User: The target is a bacterial glycine-rich cell wall structural protein.

Target sequence: MKVMLATKGSALDSEIDDRFARAGYFLIYDDETQHLDVIDNSKQLSHGAGPQAVQIAIDNACCCLLSAIPGENAIKAIKSAGIEVYEAVGLSASQALEKLKTNQLKKL

Starting antibody Fv: VH: QVQLVQSGAEVKKPGASVKVSCKAFGYTFTSNIMHWVRQAPGQGLEWVGWIYLNNGETKYAQKFQGRVTMTRDTSISTAYMELSRLRSDDTAVYYCARPVINTVQNRRWVWGQGTMVTVSS VL: DIQMTQSPSSVSASVGDRVTIACRASQDIFNFLNWYQQRPGKAPQLLIYAANNLQSGVPSRFSGSGSGTDFTLTINSLQPEDFATYYCQQGLTLPKTFGGGTKLEIK

Structure prediction before any mutation:
């Protein structure tokens, strides 16, 4: 299971960012191997941030996105790609992952 | 810098199999998905499938189901695509390719040099 | 599967011309449309991603537009190195599907 998380920092103890497309980092976590890829989003584009963030989840074959609520068009695109979206603001990345495994996250 | 180097050209008879290798060099730290794409002479690009290098999970285009097998050997950073029961219309250049994303702004898709597979009687 | 239709299949143009290439998806792909350039004997190279974002190092004379099902690649002031084949590709779902290509030839 490969999960994308939109976070303030680059580690699993980092908080989920209050924004999806403008998050500081995107973490790509592979639950089977416990491998973590870190994508630096700190130099955000003026335009197109939402589509670029969605494309990262698609290109990494993520099953799930744990983030703040994405924009309406981003949610539609993510779901059309077969990726499930969950709201996780108020949690660390590790807390969000645990709640995903126990079905305690709000699916969007 | 990520680089993909593929095995050399192959000439095969109809009914045979071919196994193309794709070895990764350099540091990669974003995606472990390897795609395979082919291009018949003078024709467009056609997606064959992908393999997730971490666990070997694959997805194939329906056209190739039952004839293609993608594998990997993580100890030598190499992915393989094997195509069986070759036909003359399998003659193509076969590419491996993977996305490399270090930052949101620095996004690339790295391609191997291609492997020409010729199927002729 | 999402079908990608490119037009025209070939274009003959002169250096300095403005060229447009159209790509249509069989269903809504939002903005998940990539453009590739392929020179003879070479692997494809990503030119534009997410419909209108230039890949690093791509000259500003290239631009992309469109969303949903209809997309356009534009080359302003064509240069000799731009004579190549161009492919659109939808990046939303598997299988990844490509347009049939547009061969851009020097007049």
């Amino acid at each position: 299971m490969k999960v994308m998380l939109a976070t303030k920092g680059s580690a699993l103890d980092s908080e989920i960012d209050d924004r999806f497309a403008r998050a500081g980092y995107f973490l790509i976590y592979d639950d089977e191997t416990q491998h973590l890829d870190v994508i630096d989003n700190s130099k955000q584009l003026s335009h197109g941030a939402g589509p670029q963030a969605v494309q990262i989840a698609i290109d990494n074959a993520c099953c799930c996105l744990l983030s703040a609520i994405p924009g309406e068009n981003a949610i539609k695109a993510i779901k059309s790609a077969g990726i499930e979206v969950y709201e996780a603001v108020g949690l660390s990345a590790s807390q969000a992952l645990e709640k995903l495994k126990t079905n305690q996250l709000k699916k969007l | 810098q990520v680089q993909l180097v593929q095995s050399g050209a192959e000439v095969k008879k109809p009914g045979a199999s071919v196994k193309v290798s794709c070895k990764a060099f350099g540091y990669t730290f974003t995606s472990n998905i390897m795609h395979w794409v082919r291009q018949a002479p003078g024709q467009g690009l056609e997606w064959v499938g992908w393999i997730y290098l971490n666990n070997g999970e694959t997805k194939y285009a329906q056209k190739f189901q039952g004839r293609v097998t993608m594998t990997r050997d993580t100890s030598i950073s190499t992915a393989y695509m094997e195509l069986s029961r070759l036909r003359s219309d399998d003659t193509a250049v076969y590419y491996c390719a993977r996305p490399v994303i270090n930052t949101v702004q620095n996004r690339r898709w790295v391609w191997g040099q291609g492997t020409m597979v010729t199927v002729s009687s | 599967d999402i079908q990608m239709t490119q037009s025209p299949s070939s274009v003959s143009a002169s250096v300095g011309d403005r060229v447009t290439i159209a790509c249509r998806a069989s269903q809504d792909i939002f903005n998940f449309l990539n453009w590739y350039q392929q020179r003879p004997g070479k692997a494809p190279q990503l030119l534009i991603y997410a419909a209108n974002n230039l890949q690093s190092g791509v000259p500003s004379r290239f631009s992309g537009s469109g969303s949903g099902t209809d997309f356009t690649l534009t080359i302003n002031s064509l240069q000799p190195e731009d004579f190549a084949t161009y492919y659109c590709q939808q990046g939303l779902t598997l299988p990844k599907t490509f347009g049939g290509g547009t061969k851009l030839e020097i007049k």

Model: None of these antibodies has been made or assayed, so every structure and binding effect is a prediction.

User: Numbering each chain sequentially, what happens with heavy Val104Asn and heavy Arg107Ile?

Model: Heavy Val104 rests against target Phe26, Asn41, Gln52 and Ile56, while its CDR-H3 neighbour Arg107 touches target Gln55 and hydrogen-bonds to the Gln52 backbone. Predicted binding is unchanged, so the starting design remains the incumbent. Heavy Asn104 meets target Lys43 instead, and heavy Ile107 lies on target Gln55 and Ile56. A new salt bridge from light Lys96 to target Asp59 may help offset the lost contacts.

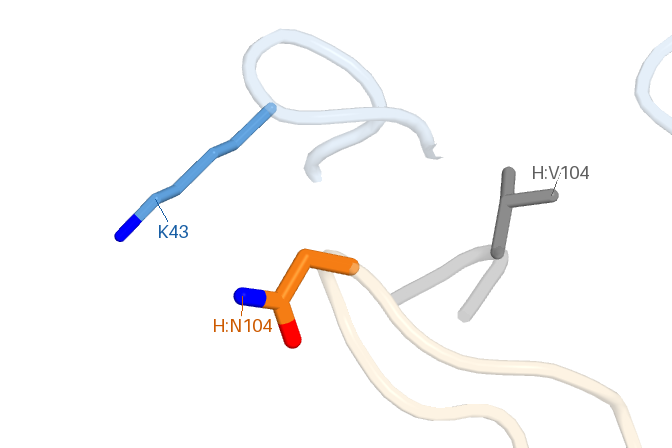
Heavy Val104Asn near target Lys43, with the old binder overlaid on the new pose, the old side chain gray, the new one orange and the target blue. These views use one predicted model apiece and draw its polar contacts as dashes; the description keeps to bonds found in a majority of the models.

User: What about heavy Phe29Leu with light Tyr49Leu?

Model: Neither heavy Phe29 in CDR-H1 nor light Tyr49 in the framework holds a steady target contact. Computed binding stays level, and the incumbent stands. Heavy Leu29 only grazes target Asp37 and light Leu49 makes no lasting contact, which probably explains the indifference.

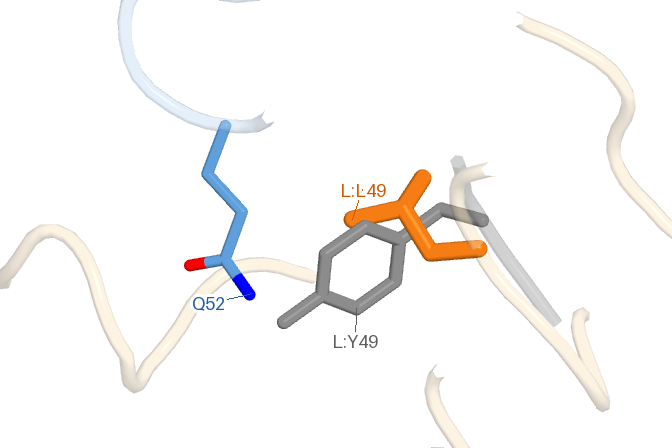
Light Tyr49Leu beside target Gln52.

User: And heavy Pro99Arg with heavy Val104Leu?

Model: In CDR-H3, Pro99 sits against target Asp59, and Val104 covers target Phe26, Asn41, Gln52 and Ile56. The variant underperforms in silico and is dropped. It cannot be placed reliably on the target, so its contacts are unknown. Replacing a rigid proline might reshape the loop, but the larger leucine could also be responsible.

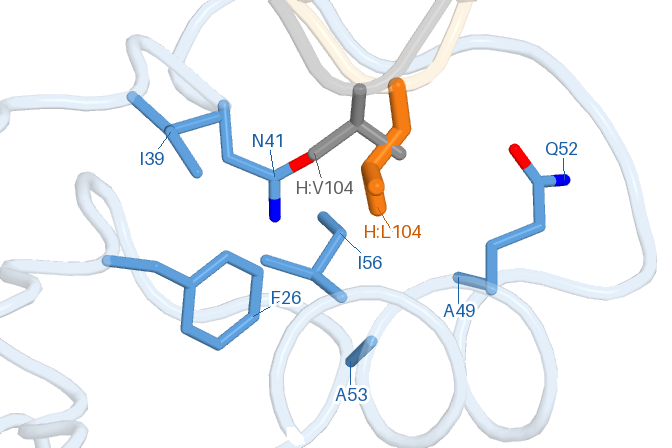
Heavy Val104Leu among target residues including Phe26, Asn41, Gln52 and Ile56.

User: How do heavy Asn54Thr and heavy Ile101Met fare?

Model: Asn54 in CDR-H2 hydrogen-bonds to target Asp30, and Ile101 in CDR-H3 touches target Ile56 and Asp59. The variant is about as likely to bind, by the model, and is not kept. Heavy Thr54 meets target Thr33, heavy Met101 reaches target Ile39, and heavy Asn102 gains a backbone hydrogen bond with target Asp40. This looks like an even trade.

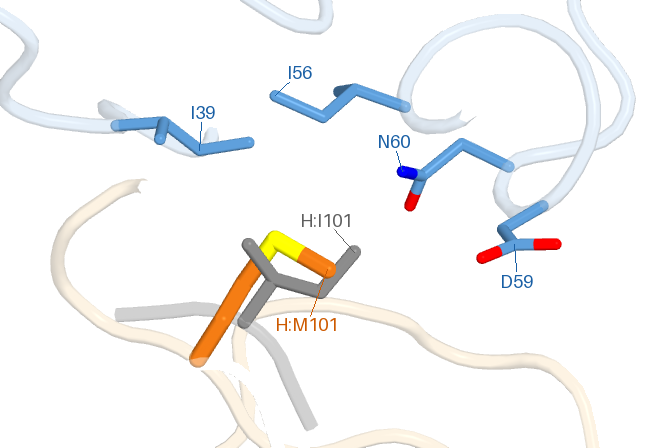
Heavy Ile101Met with target Ile39, Ile56, Asp59 and Asn60.

User: What do light Phe32Val and light Lys96Arg do?

Model: Phe32 in CDR-L1 spreads over target Pro51, Val54, Gln55, Ile58 and Ala77, while Lys96 in CDR-L3 brushes target Ile58. Computed binding goes up, making this the incumbent. Light Val32 retains only target Ile58, which light Arg96 still just skims, but light Ala50 and Asn53 now settle against target Pro51 and Gln52. A smaller nonpolar side chain may let CDR-L2 approach the helix, though neither mutation can be credited alone.

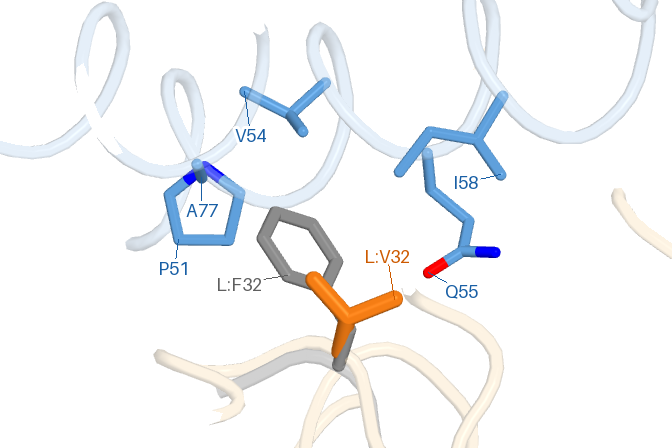
Light Phe32Val with target Pro51, Val54, Gln55, Ile58 and Ala77.

User: What about heavy Arg107Ile with light Phe30Leu?

Model: In the incumbent, heavy Arg107 touches target Gln55 and forms a salt bridge with Asp59. Light Phe30, in CDR-L1, lies along target Lys76, Ala77 and Ser80. Predicted binding is unchanged, and neither mutation is kept. Heavy Ile107 finds target Ile56, while light Leu30 keeps just target Ala77. New contacts from heavy His35 and Pro99 to target Asp59 may compensate.

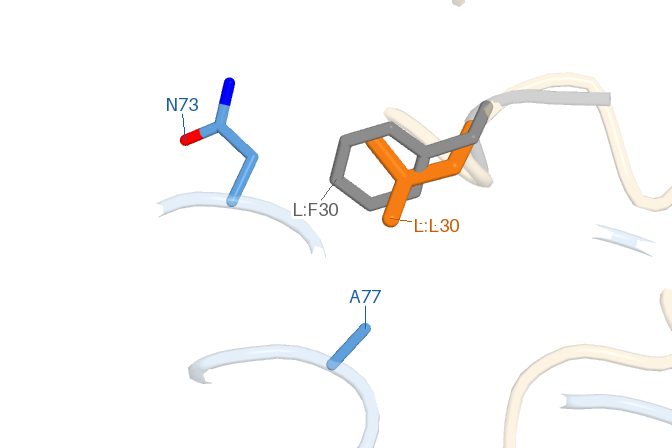
Light Phe30Leu near target Asn73 and Ala77, with the old binder overlaid on the new pose.

User: And heavy Ser31Asp with light Phe30Asp?

Model: Heavy Ser31, in CDR-H1, lightly touches target Lys2, Asp37 and Asn60, and light Phe30 covers target Lys76, Ala77 and Ser80. Predicted binding is greatly reduced, so the incumbent stays. No dependable pose emerges. A carboxylate is costly to bury and probably replaces the ring poorly, while heavy Asp31 might repel target Asp37.

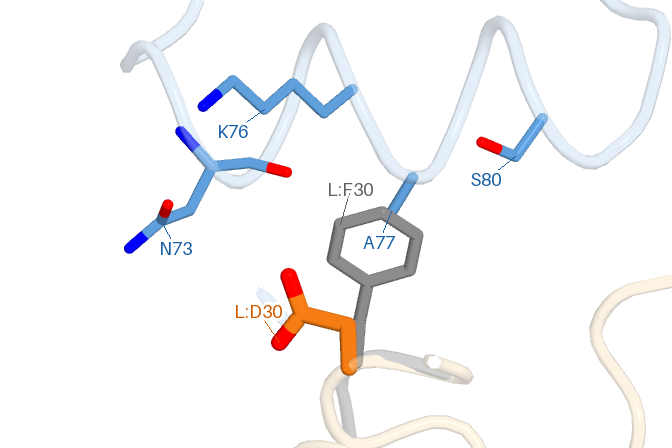
Light Phe30Asp overlaid on the earlier design's pose, with target Asn73, Lys76, Ala77 and Ser80.

User: What does light Gly91Ser do alone?

Model: Gly91 in CDR-L3 scarcely reaches target Ile58. The variant ties with the incumbent in silico and is set aside. Light Ser91 adds packing and a backbone hydrogen bond to target Gln55, but heavy Arg107 loses its contact there and light Val32 leaves target Ile58. The gains and losses plausibly cancel.

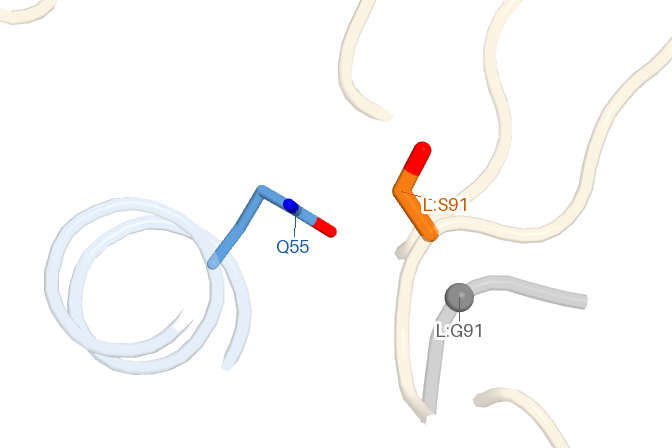
Light Gly91Ser beside target Gln55.

User: How about light Tyr49Arg and light Leu92Val?

Model: Light Tyr49 grazes target Gln52, and Leu92 in CDR-L3 leans on target Ser80 and Ala81. The pair is expected to hurt and is dropped. Light Arg49 only skims target Gln52 and Gln55, and light Val92 makes only glancing contact around target Ser80 and Ala81. Valine may be too short for this spot, though the arginine could contribute.

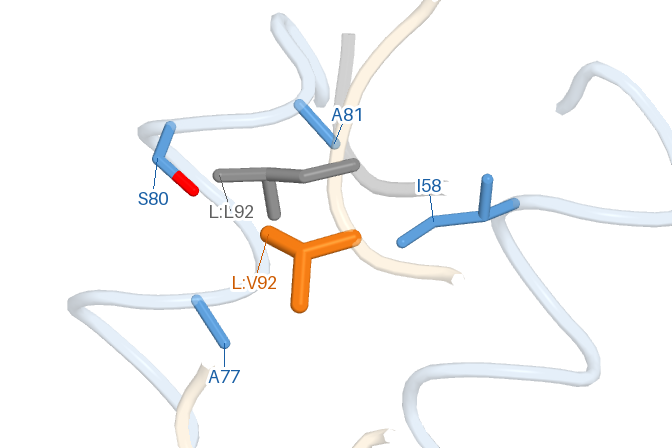
Light Leu92Val with target Ile58, Ala77, Ser80 and Ala81.

User: What follows from heavy Phe29Asn with light Val32Glu?

Model: Heavy Phe29 has no stable target contact, whereas light Val32 sits on target Ile58. Computed binding goes down sharply, and the incumbent stands. The pose is too uncertain to read. Placing a charge against nonpolar target Ile58 is a likely cause, although losing the heavy-chain ring could also unsettle CDR-H1.

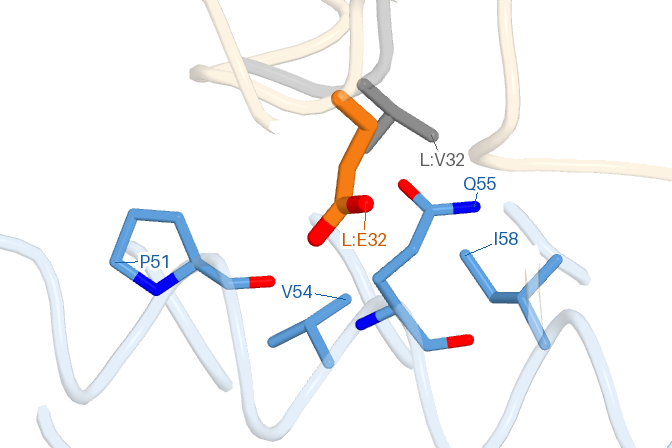
Light Val32Glu overlaid on the earlier design's pose, with target Pro51, Val54, Gln55 and Ile58.

User: And heavy Phe29Tyr by itself?

Model: Heavy Phe29 does not steadily engage the target. Predicted binding is unchanged, so phenylalanine stays. Tyrosine makes no lasting contact either, and its added hydroxyl presumably has no partner on the target.

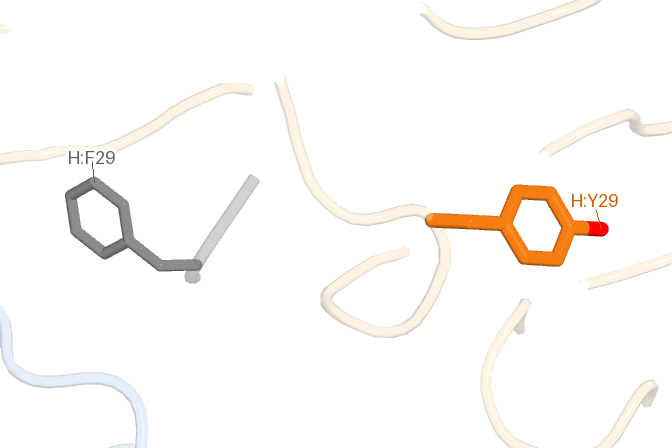
Heavy Phe29Tyr, with the old binder overlaid on the new pose and no target residue near enough to draw.

User: What about light Leu92Gln?

Model: Light Leu92 rests on target Ser80 and Ala81. The variant is far less likely to bind, by the model, and is rejected. Light Gln92 hydrogen-bonds to the backbone of target Ala77, but the leucine's packing is gone, and light Val32 and Ala50 lose target Ile58 and Pro51. This single mutation suggests that a polar bond cannot replace nonpolar coverage of this helical patch.

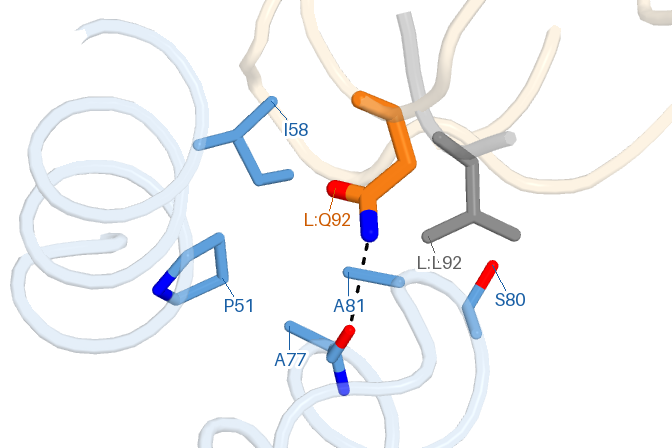
Light Leu92Gln with target Pro51, Ile58, Ala77, Ser80 and Ala81.

User: How do heavy Asn102Lys and light Phe30Gly fare?

Model: Asn102 in CDR-H3 brushes target Ile39 and Asp40, while light Phe30 lies across target Lys76, Ala77 and Ser80. The variant underperforms badly in silico and is discarded. Without a trustworthy pose, the cause is uncertain. Glycine removes the side chain covering that helix and may loosen CDR-L1, but the lysine's effect cannot be separated.

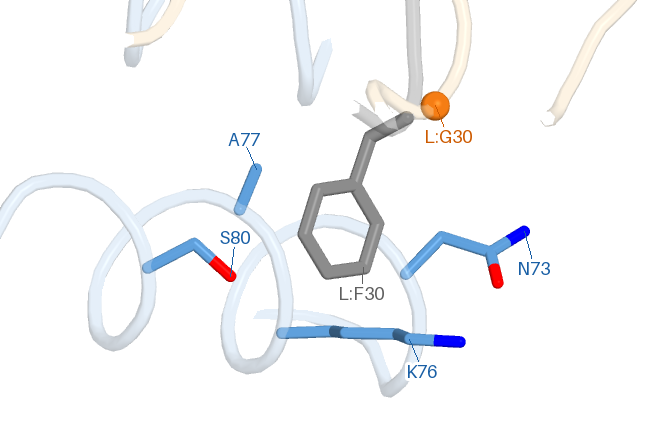
Light Phe30Gly with target Asn73, Lys76, Ala77 and Ser80.

User: And heavy Asn55Tyr with light Gly91Trp?

Model: Asn55 in CDR-H2 hydrogen-bonds to target Glu32, and light Gly91 just reaches target Ile58. Together the mutations are expected to hurt severely, so neither is kept. Heavy Tyr55 lies on target Glu32 and bonds to the Met1 backbone. Light Trp91 meets target Gln55, while light Asn53 loses its hold on target Gln52. The bulky rings may shift the fit, but the contacts do not clearly explain so large a drop.

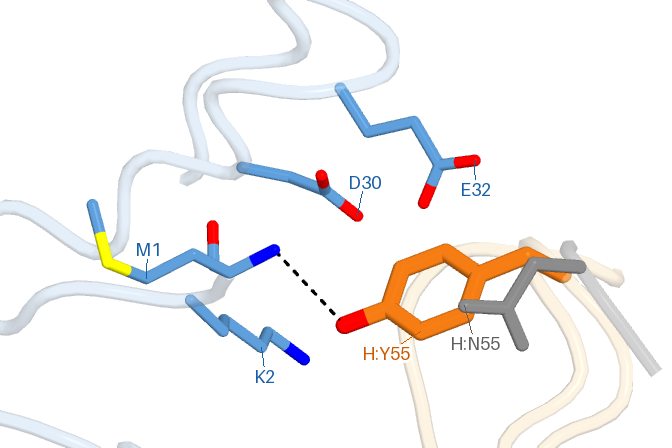
Heavy Asn55Tyr with target Met1, Lys2, Asp30 and Glu32.

User: What about heavy Ile101Asn and heavy Thr103Asp?

Model: In the incumbent's CDR-H3, Ile101 only grazes target Asp59 and Asn60, and Thr103 skims target Ile39 and Asp40. Predicted binding is improved, and both mutations enter the incumbent. Heavy Asn101 hydrogen-bonds to target Asp37 and Asn60 and nestles against Asp37 and Ile39. Heavy Asp103 touches target Asp40, and heavy Asn32 gains a hydrogen bond to target Asn60. An amide both donates and accepts hydrogen bonds, which may suit this polar site, though this variant does not separate the mutations.

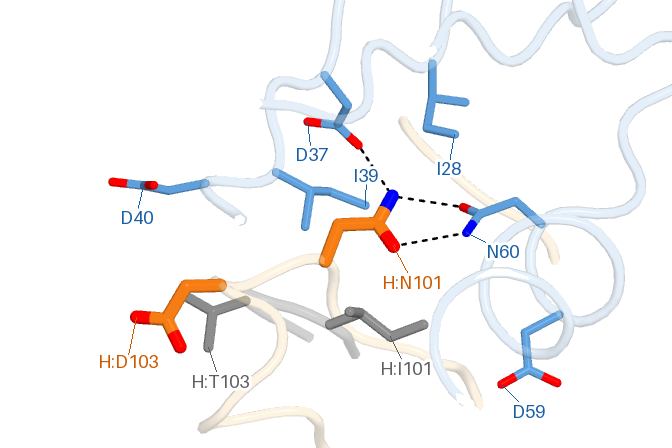
Heavy Ile101Asn and Thr103Asp with target residues including Asp37, Ile39, Asp40 and Asn60.

User: What happens with heavy Asn101Ile, leaving heavy Asp103 in place?

Model: Heavy Asn101 links target Asp37 and Asn60 and touches Ile39. Computed binding goes down, so asparagine stays. Isoleucine keeps the contact with target Ile39 but cannot form those hydrogen bonds, and heavy Asn32 also loses target Asn60. The reversal isolates a contribution from heavy Asn101, probably through that polar network.

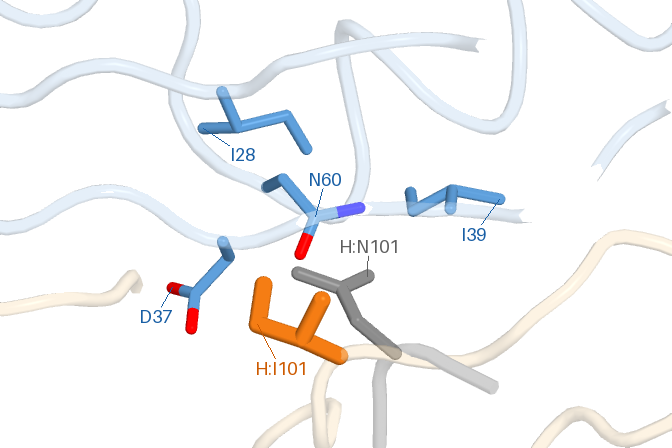
Heavy Asn101Ile with target Ile28, Asp37, Ile39 and Asn60.

User: How about light Asn31Met?

Model: Asn31 in CDR-L1 sits against target Pro51. The variant outperforms the incumbent in silico and replaces it. Light Met31 touches the same proline, while heavy Tyr52 loses target Lys2 and heavy Arg107 loses target Ile56 and Asp59. The contacts alone do not explain the gain, but a flexible nonpolar side chain may match the proline ring better than an amide does.

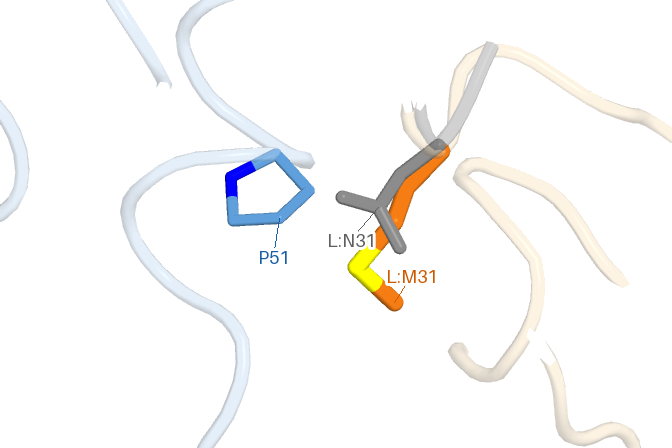
Light Asn31Met beside target Pro51.

User: And heavy Tyr52Phe?

Model: Tyr52 in CDR-H2 has no steady target contact in the incumbent, although it hydrogen-bonds to target Asp30 in the starting design. The variant is much less likely to bind, by the model, and is dropped. Heavy Phe52 touches target Ala61, heavy Arg107 regains target Ile56 and Asp59, and heavy Asn101 loses packing against target Asp37. The hydroxyl appears to matter, but these contacts do not show why.

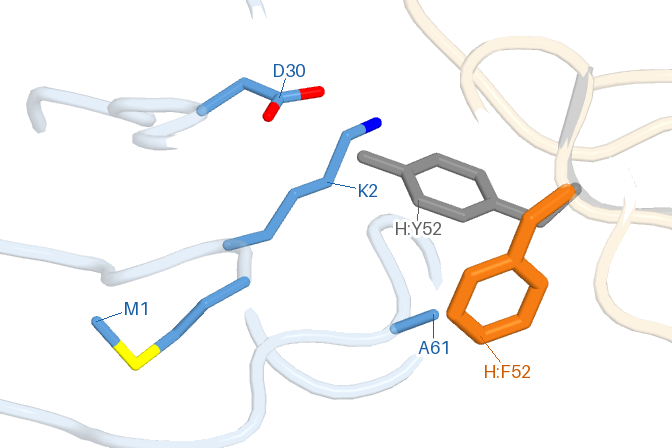
Heavy Tyr52Phe with target Met1, Lys2, Asp30 and Ala61.

User: Which design is best overall?

Model: It carries heavy Ile101Asn and Thr103Asp with light Asn31Met, Phe32Val and Lys96Arg. Its predicted binding is greatly improved over the start, and its interface is modelled with confidence.

Final sequence: VH: QVQLVQSGAEVKKPGASVKVSCKAFGYTFTSNIMHWVRQAPGQGLEWVGWIYLNNGETKYAQKFQGRVTMTRDTSISTAYMELSRLRSDDTAVYYCARPVNNDVQNRRWVWGQGTMVTVSS VL: DIQMTQSPSSVSASVGDRVTIACRASQDIFMVLNWYQQRPGKAPQLLIYAANNLQSGVPSRFSGSGSGTDFTLTINSLQPEDFATYYCQQGLTLPRTFGGGTKLEIK

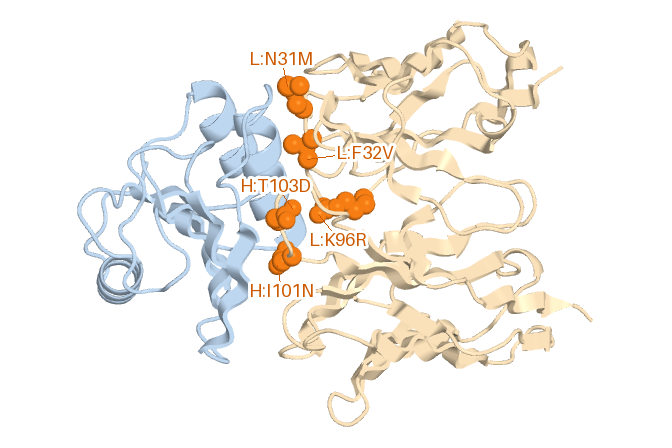
The whole final complex, with the target pale blue, the binder pale orange and side chains that differ from the start as orange spheres.

User: What does this target want from a binder?

Model: The predictions favor nonpolar light-chain side chains against the target's helices. Light Phe30 covers target Lys76, Ala77 and Ser80, light Met31 meets target Pro51, light Val32 sits on target Ile58, and light Leu92 reaches target Ser80 and Ala81. Single mutations support light Met31 and Leu92, whereas the evidence for the other two comes from pairs. Light Asn34 and the Ala50 backbone add hydrogen bonds to target Gln55.

On the heavy chain, they favor hydrogen bonding, most clearly from an amide at position 101 joining target Asp37 and Asn60. Around it, heavy Asn54 bonds to target Asp30, the heavy Val104 backbone to target Asp40 and Gln52, and heavy Trp109 to target Asp59. They also favor keeping heavy Tyr52, despite its lack of steady contact. Heavy position 29 tolerates leucine or tyrosine, and heavy 107 tolerates isoleucine.

They argue against glutamine at light 92, isoleucine at heavy 101 and phenylalanine at heavy 52. Less certainly, because the mutations come in pairs, they disfavor acids at light 30 or 32, glycine at light 30, valine at light 92, arginine at heavy 99, and large rings at heavy 55 and light 91. A new hydrogen bond is not expected to help when it costs the light chain its nonpolar packing.